Q: The target is a GCN5-related N-acetyltransferase from Sphingomonas: MINHDGFPTQAPAFAGVHHEGARMSPRTDDRTALEAAWLHLTRVELPALAAEREWPVRADHCFQRILLDHAVNGRWYDHIADRPAYRHLDAVRLAAAIALGRDVIAGRADLAALNRQSLRWRGK

The starting design is a 93-residue minibinder: QDFGDLTEEGVERLAERIFKLAEEEGIEPVEALAYYYKYVLENPMGGDEKLYKKFIRLLKEKAKGDPKVLKKFAKYFDAYFDVSPETFYRYLQ

In silico complex, binder last:
């Protein structure tokens, strides 16, 4: 139920400010680096190549969809309840998603094929 | 609510209800979007680029292009839909 102030009672963006405590369990140094690598991969590296590689998608959220879907073998929305998704996926699967994106950059994985499978999981 | 799996028509209806709620409750449109996110928007666009573009353009239309309103939407999309501000503004074009 939305309360009288009109905001969700769960507001990760509003409660997402955390102190710089080095020992916060969910945000270890390794986790911070992994999340930064994910954002750089999906927001900078992959979009920069999309036109040159003639990929069927060019937007960061499309690359995130494709890679997260393959990390969970399905619609990632069905597997990750909290947002933003990359902060709430376990480190093993997030690392696998990053590795897949690097394989796409290297030409070892076919982005168009990955996209088709992602869409098939969504009934498209 | 009737916002299950969204189609293009569902996205149109969602944008309409966001701005209607904002007017009825005297809150900002982004606050009304946040209201619908919790109860009705568990994955409304299904990762579909076409639906994201349509939704963002409808938000621009209903906001009458007001850059202050659109800036707040861009921040919300960044936080909750993993759409970067760069992509959000590109879709407005």
């Amino acid at each position: 139920m939305i309360n009288h102030d009109g905001f969700p009672t769960q507001a990760p963006a509003f409660a997402g400010v955390h102190h710089e405590g080095a020992r916060m369990s969910p945000r270890t140094d390794d986790r911070t680096a992994l999340e930064a690598a994910w954002l750089h991969l999906t927001r900078v590296e992959l979009p920069a190549l999309a036109a040159e590689r003639e990929w069927p998608v060019r937007a960061d959220h499309c690359f995130q969809r494709i890679l997260l879907d393959h990390a969970v073998n399905g619609r990632w929305y069905d597997h990750i309840a909290d947002r933003p998704a990359y902060r709430h996926l376990d480190a093993v699967r997030l690392a696998a998603a990053i590795a897949l994106g690097r394989d796409v950059i290297a030409g070892r994985a076919d982005l168009a094929a990955l996209n088709r499978q992602s869409l098939r999981w969504r009934g498209k | 609510q009737d916002f299950g799996d969204l189609t293009e028509e569902g996205v149109e209806r969602l944008a309409e209800r966001i701005f209607k709620l904002a007017e009825e409750e005297g809150i900002e449109p982004v606050e009304a979007l946040a209201y619908y996110y919790k109860y009705v928007l568990e994955n409304p666009m299904g990762g579909d680029e076409k639906l994201y573009k349509k939704f963002i353009r409808l938000l621009k239309e209903k906001a009458k292009g007001d850059p202050k309103v659109l800036k707040k939407f861009a921040k919300y999309f960044d936080a909750y839909f993993d759409v970067s501000p760069e992509t959000f503004y590109r879709y407005l074009q």

Where do they meet?

A: The binder's Asp78 forms a salt bridge with target Arg43, and its Ser84 and Thr87 hydrogen-bond to target Asp60. Binder Tyr52, Val83 and Tyr91 gather around target His61, while binder Tyr37 and Tyr80 meet target Arg83. All structures and binding outcomes here are computer predictions, not measurements.

Q: Is G47Q/D48Q/Y91L an improvement over the starting sequence?

A: No, it's predicted to be a large step backward. Binder Tyr91, on helix 5, hydrogen-bonds to target His61, which a leucine side chain cannot do. In the binder's loop, Gly47 only grazes target Arg65 and Asp48 has no lasting contact, though glutamines change flexibility and charge there. The design has no reliable bound structure, so the cause stays open.

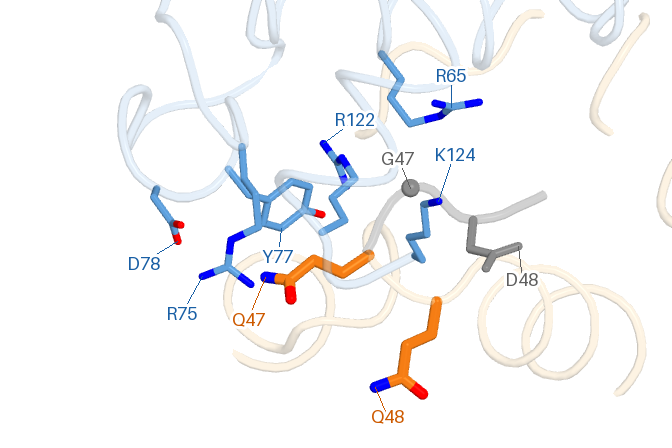
G47Q/D48Q near target Arg65, Tyr77 and Arg122, with old side chains gray, new ones orange and target residues blue. Each close-up shows one of several predicted models, with close polar atoms joined by dashes; only those that persist from model to model count as bonds in the text.

Q: What happens to binding with K38S/G46W/S84I?

A: It likely goes down sharply, and the binder cannot be placed with confidence. Its loop residue Ser84 lies against target Arg43 and hydrogen-bonds to Asp60; isoleucine has no hydroxyl to offer these charged partners. On helix 2, K38S shortens a side chain resting on target Pro8, and G46W adds bulk near target Arg65. Any of these could contribute.

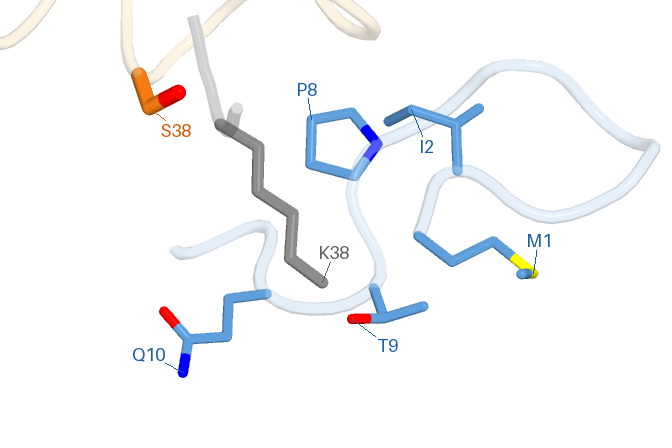
K38S, overlaid on the parent's pose, near target Pro8, Thr9 and Gln10.

Q: How would you rate D82I/T87Y/R90S for binding?

A: Very harmful, most likely. Binder Thr87 hydrogen-bonds to target Asp60, and tyrosine may be too long to do likewise. Binder Asp82 and Arg90 only brush the target, near its Gln64 and Ala59 respectively, and both lose their charge. No dependable complex emerges to separate these effects.

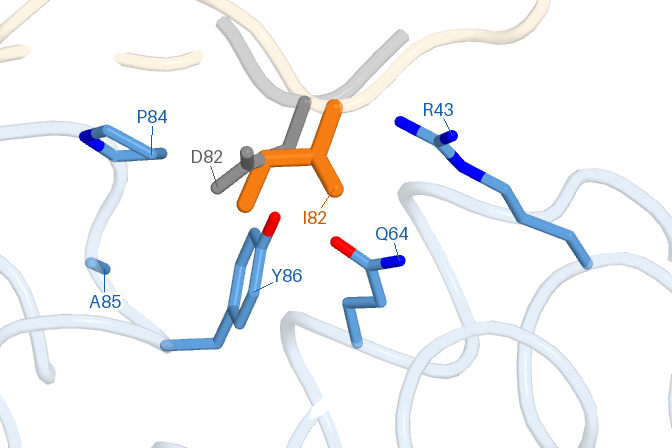
D82I beside target Gln64, Pro84 and Ala85.

Q: Will the target be bound less tightly after D48I/Y80D/R90M?

A: Yes, far less tightly in the prediction, with no settled binding position. Binder Tyr80, on helix 4, rests against target Pro12, Ala13 and Arg83 and hydrogen-bonds to the Ala13 backbone. Aspartate probably cannot cover that surface. The other mutations make barely engaged, charged binder positions hydrophobic, which may also matter.

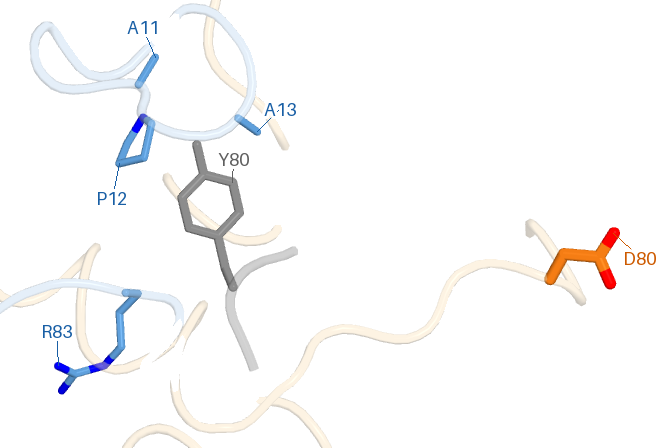
Y80D, overlaid on the parent's pose, near target Pro12, Ala13 and Arg83.

Q: What is the expected affinity change for N43V/D78W/S84Q?

A: A large decrease. Tryptophan cannot replace binder Asp78's salt bridge to target Arg43, and glutamine may overshoot where binder Ser84 reaches target Asp60. The binder's Asn43 has no stable contact to lose. Disruption of that charged patch is plausible, but the new arrangement is too uncertain to confirm it.

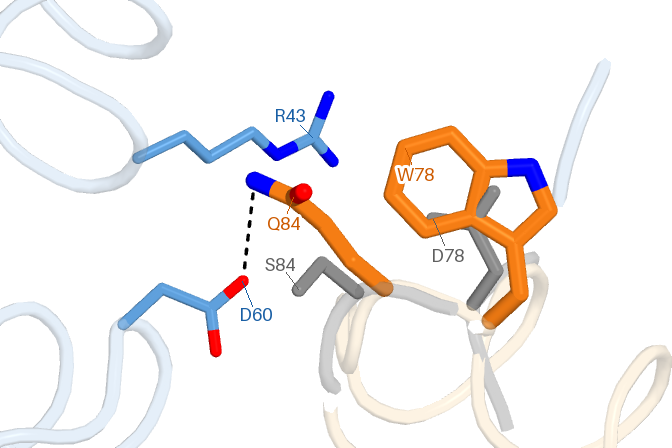
D78W/S84Q beside target Arg43 and Asp60.

Q: Is N43Q/T87N/Y91S likely to make the binder stickier?

A: No, likely less sticky, and its placement is unresolved. Binder Thr87 and Tyr91 hydrogen-bond to target Asp60 and His61 respectively. Both replacements remain polar, so shape and reach may count as well as polarity: serine is far shorter than tyrosine. N43Q alters a position with no regular partner.

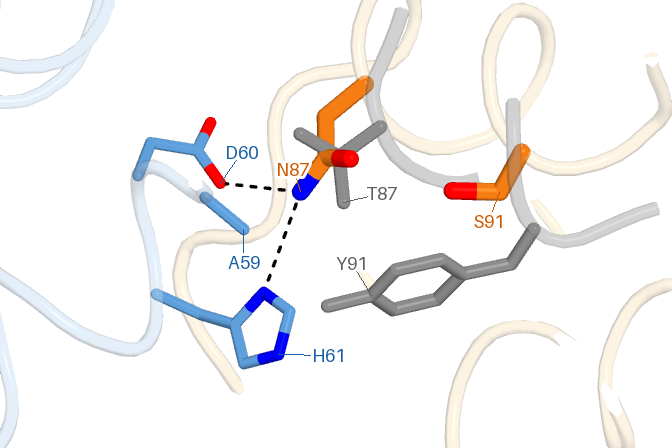
T87N/Y91S near target Ala59, Asp60 and His61.

Q: Does G47M/D78I/S84R improve on the parent sequence?

A: No, it's modelled as a big step backward. D78I removes the acid paired with target Arg43, and S84R puts a positive charge beside that same arginine. G47M adds bulk near target Arg65. Poorer charge matching is a reasonable inference, though there is no trustworthy structure to inspect.

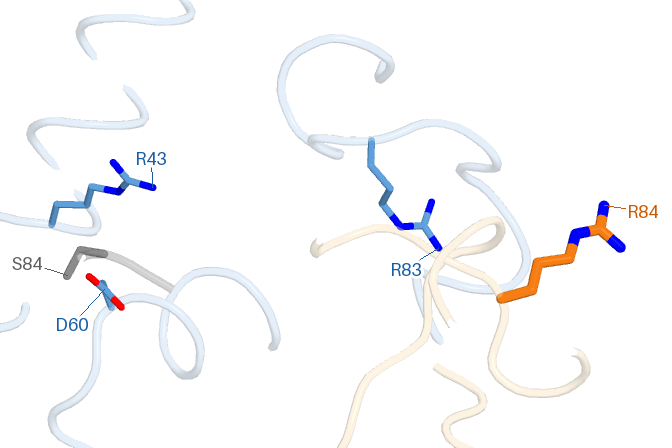
S84R, overlaid on the parent's pose, near target Arg43, Asp60 and Arg83.

Q: What does D82F/T87H/Y91Q do to binding?

A: It likely falls steeply, with no clear docking arrangement. Helix 5's hydrogen-bond partners for target Asp60 and His61 both change shape, and a bulky ring replaces the binder's small, acidic Asp82. Lost bonds or crowding could be responsible. The starting design remains the parent sequence.

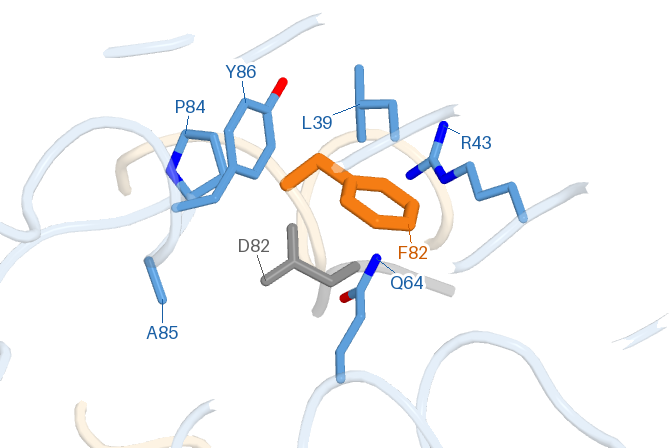
D82F, overlaid on the parent's pose, near target Gln64, Pro84 and Tyr86.

Q: How does M45R/A79K/D82E rate?

A: Highly beneficial, most likely, and it becomes the parent sequence. The binder shifts, and its Glu82 lies against target Trp76 and hydrogen-bonds to the Ala85 backbone, suggesting that an extra methylene supplies reach that aspartate lacks. Binder Lys79 rests along target Arg83 and Pro84, where alanine hardly reaches Pro84.

Binder position 45, previously unengaged, now meets target Lys124, although arginine brings like charges together. Binder Tyr80 also leaves target Pro12. The gain belongs to the mutations as a set.

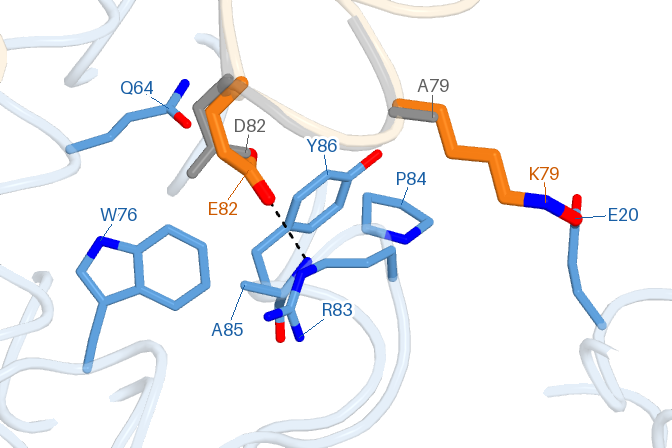
A79K/D82E near target Trp76, Arg83, Pro84 and Ala85, with the old binder overlaid on the new pose.

Q: Is the target held less tightly after F3D/K79A/E82D?

A: Yes, it's expected to be held much less tightly, and no convincing complex forms. The reversions shorten the binder side chains reaching target Arg83, Pro84, Trp76 and Ala85, so one or both may matter. Binder Phe3 has no consistent target contact, but an indirect effect of F3D remains possible.

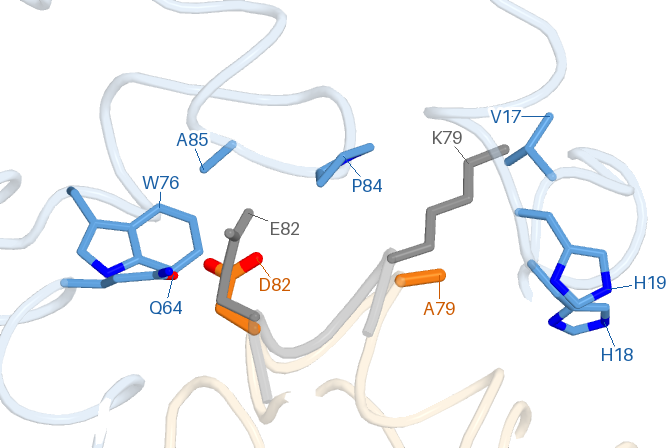
K79A/E82D near target Trp76, Pro84 and Ala85.

Q: What affinity change is expected from E31N/G46D/Y52F?

A: An increase, and these mutations carry forward. In the parent, binder Gly46 hydrogen-bonds through its backbone to target Arg65. Aspartate instead lies against target Arg65 and Arg122 and forms a salt bridge with the latter, a plausible fit of acid to basic patch. Binder Phe52 keeps tyrosine's packing against target His61, and binder position 31 has no persistent contact in either design.

As the pose adjusts, binder Arg45 leaves target Lys124, binder Glu82 leaves target Trp76, and both hydrogen-bond to target Gln64.

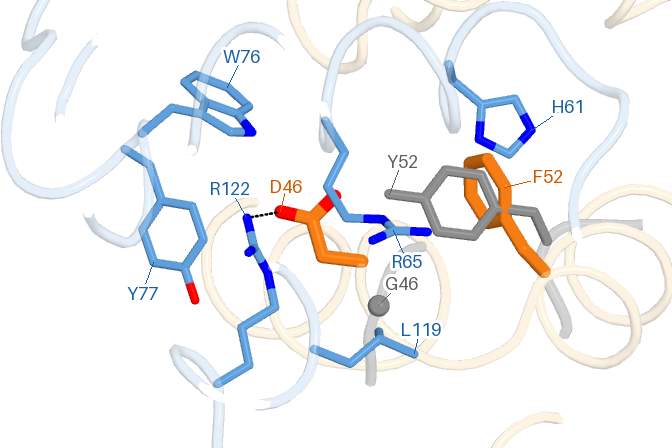
G46D/Y52F near target His61, Arg65 and Arg122.

Q: Should A22V/P44L/K75E make the binder stickier?

A: Yes, likely much stickier, making this the parent sequence. None of these positions, on binder helices 1, 2 and 4, steadily touches the target before or after, so their own contacts don't explain it. Replacing proline might regularize helix 2, but that is conjecture.

The binder does reposition. Its Asp46 gains a hydrogen bond to target Trp76 and packing against Tyr77, and its Tyr37 meets target Gly6, while its Glu82 loses packing against target Ala85.

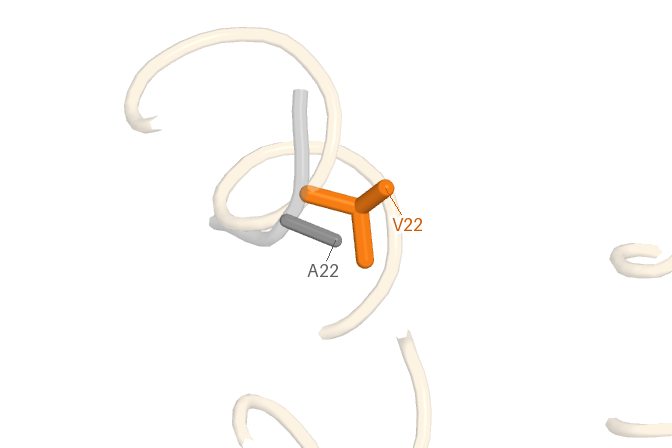
A22V, with the old binder overlaid on the new pose and no target residue near enough to draw.

Q: Is E42L/D46Y/Y91W an improvement over the parent sequence?

A: No, the prediction is a major step backward, without a credible bound position. Tyrosine removes the charge that binder Asp46 pairs with target Arg122 and may crowd target Arg65, Trp76 and Tyr77. Binder Glu42 also rests on target Tyr77, and binder Tyr91 bonds to target His61, so the blame cannot be narrowed.

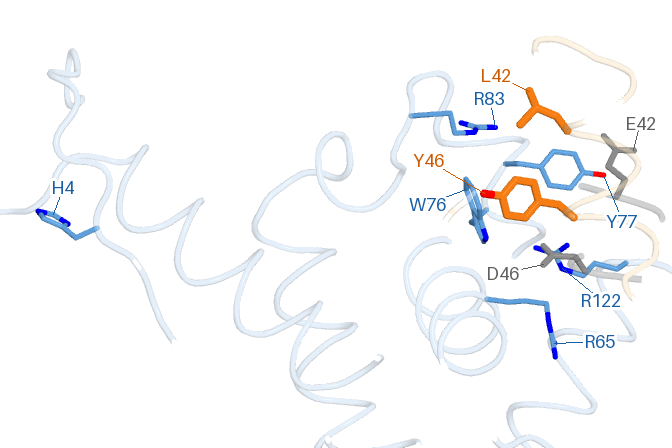
E42L/D46Y near target Arg65, Trp76, Tyr77 and Arg122.

Q: What happens to binding with Y76F/K79A/V83M?

A: It likely stays put, and the parent sequence is kept. Binder Met83 sits against target His61 as valine does, Y76F gives up only a glancing contact with target Phe7, and K79A loosens packing against target Pro84. In the shifted pose, binder Glu49 replaces Tyr91 as a hydrogen-bond partner of target His61.

Binder Lys79 thus looks dispensable here. That hints that E82D or F3D matters more in F3D/K79A/E82D, although the backgrounds differ.

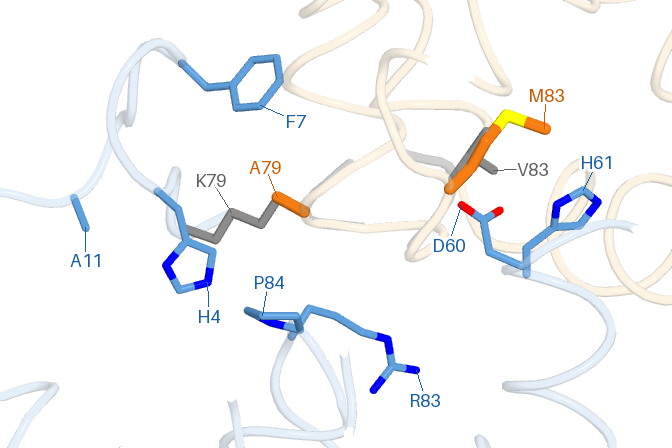
K79A/V83M near target His61, Arg83 and Pro84.

Q: How would you rate R45E/D46E/E49D?

A: Strongly harmful, most likely. Binder Glu46 keeps its charge but only skims target Arg65 and Arg122, losing the salt bridge and the bond to target Trp76. Binder Glu45 hydrogen-bonds to target His61 but lacks arginine's bond to Gln64, and the shorter binder Asp49 loses target Cys62. The pose moves, and binder Glu82 also loses its bond to target Gln64. Charge reversal, altered reach or both may be at work.

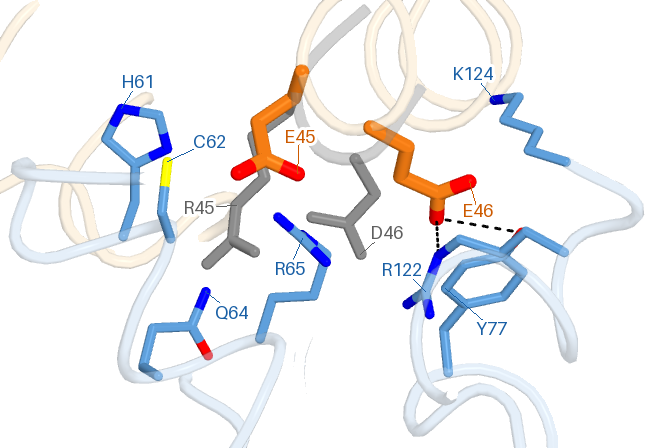
R45E/D46E near target His61, Gln64, Arg65 and Arg122.

Q: Will the target be bound less tightly after Y37E/K38Q/E42R?

A: Yes, far less tightly, as modelled. Binder Tyr37 touches target Gly6 and hydrogen-bonds to Arg83, whereas glutamate scarcely reaches that arginine despite its opposite charge. Binder Arg42 keeps the contact with target Tyr77, and binder position 38 stays marginal. Losing the tyrosine is a plausible cause, though binder Glu82 also loses packing against target Gln64 and Tyr86.

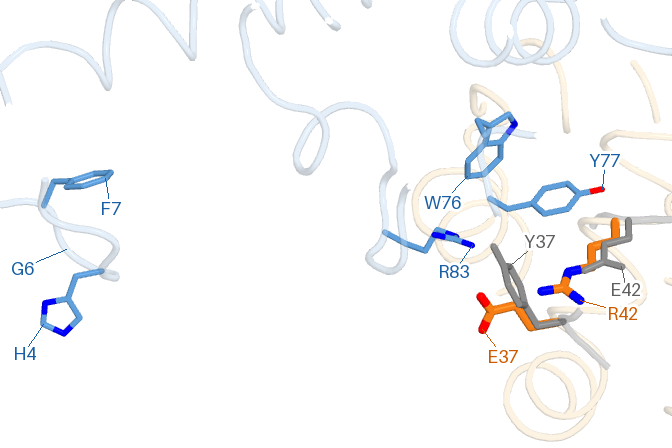
Y37E/E42R near target Gly6, Tyr77 and Arg83.

Q: What is the expected affinity change for Y37N/F52I/K79M?

A: A large decrease. Binder Asn37 keeps neither target Gly6 nor Arg83 as a partner, binder Ile52 only grazes target His61, and binder Met79 only brushes target Arg83 and Pro84. With the pose displaced, binder Leu41 and Glu42 come away from target Trp76 and Tyr77 respectively. Since an earlier design tolerates losing Lys79, the missing aromatic rings are the likelier explanation.

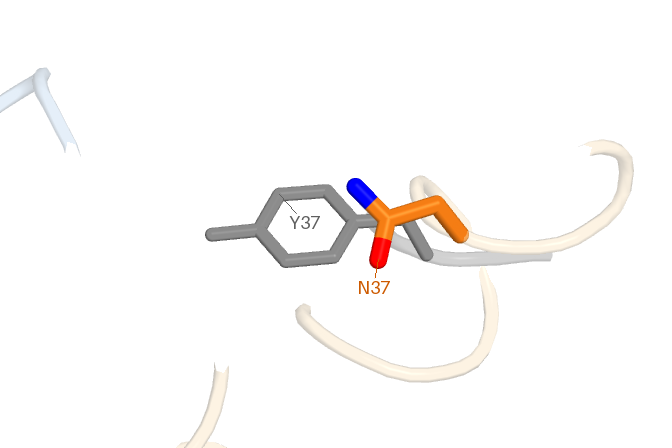
Y37N, with the old binder overlaid on the new pose and no target residue close enough to show.

Q: Which design comes out best overall?

A: The one carrying A22V/E31N/P44L/M45R/G46D/Y52F/K75E/A79K/D82E, predicted to bind far better than the start, with a confidently modelled interface: QDFGDLTEEGVERLAERIFKLVEEEGIEPVNALAYYYKYVLENLRDGDEKLFKKFIRLLKEKAKGDPKVLKKFAEYFDKYFEVSPETFYRYLQ

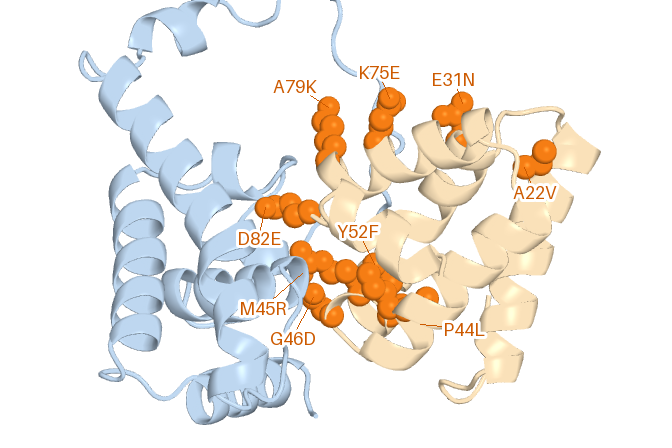
The final complex, with the target pale blue, the binder pale orange and side chains that differ from the start as orange spheres.

Q: What does this target want from a binder?

A: The predictions favor well-placed acids on the binder: Asp46 against target Arg65, Trp76 and Arg122, Asp78 opposite target Arg43, and the longer Glu82 reaching target Gln64 and the Ala85 backbone. They favor small hydroxyl side chains at binder positions 84 and 87 for target Asp60. Around target His61, they favor binder Arg45, an aromatic ring at 52, a hydrophobic side chain at 83 and Tyr91. Binder Tyr37 and Tyr80 engage target Arg83, while binder Leu41 covers target Trp76 and Tyr77.

They disfavor designs that swap those acids for hydrophobic residues, enlarge the small hydroxyl side chains or remove the interface rings, and keeping a charge does not guarantee keeping its contact. Positions outside the interface may help too. Because every mutation comes in a group, each single-position preference is an inference.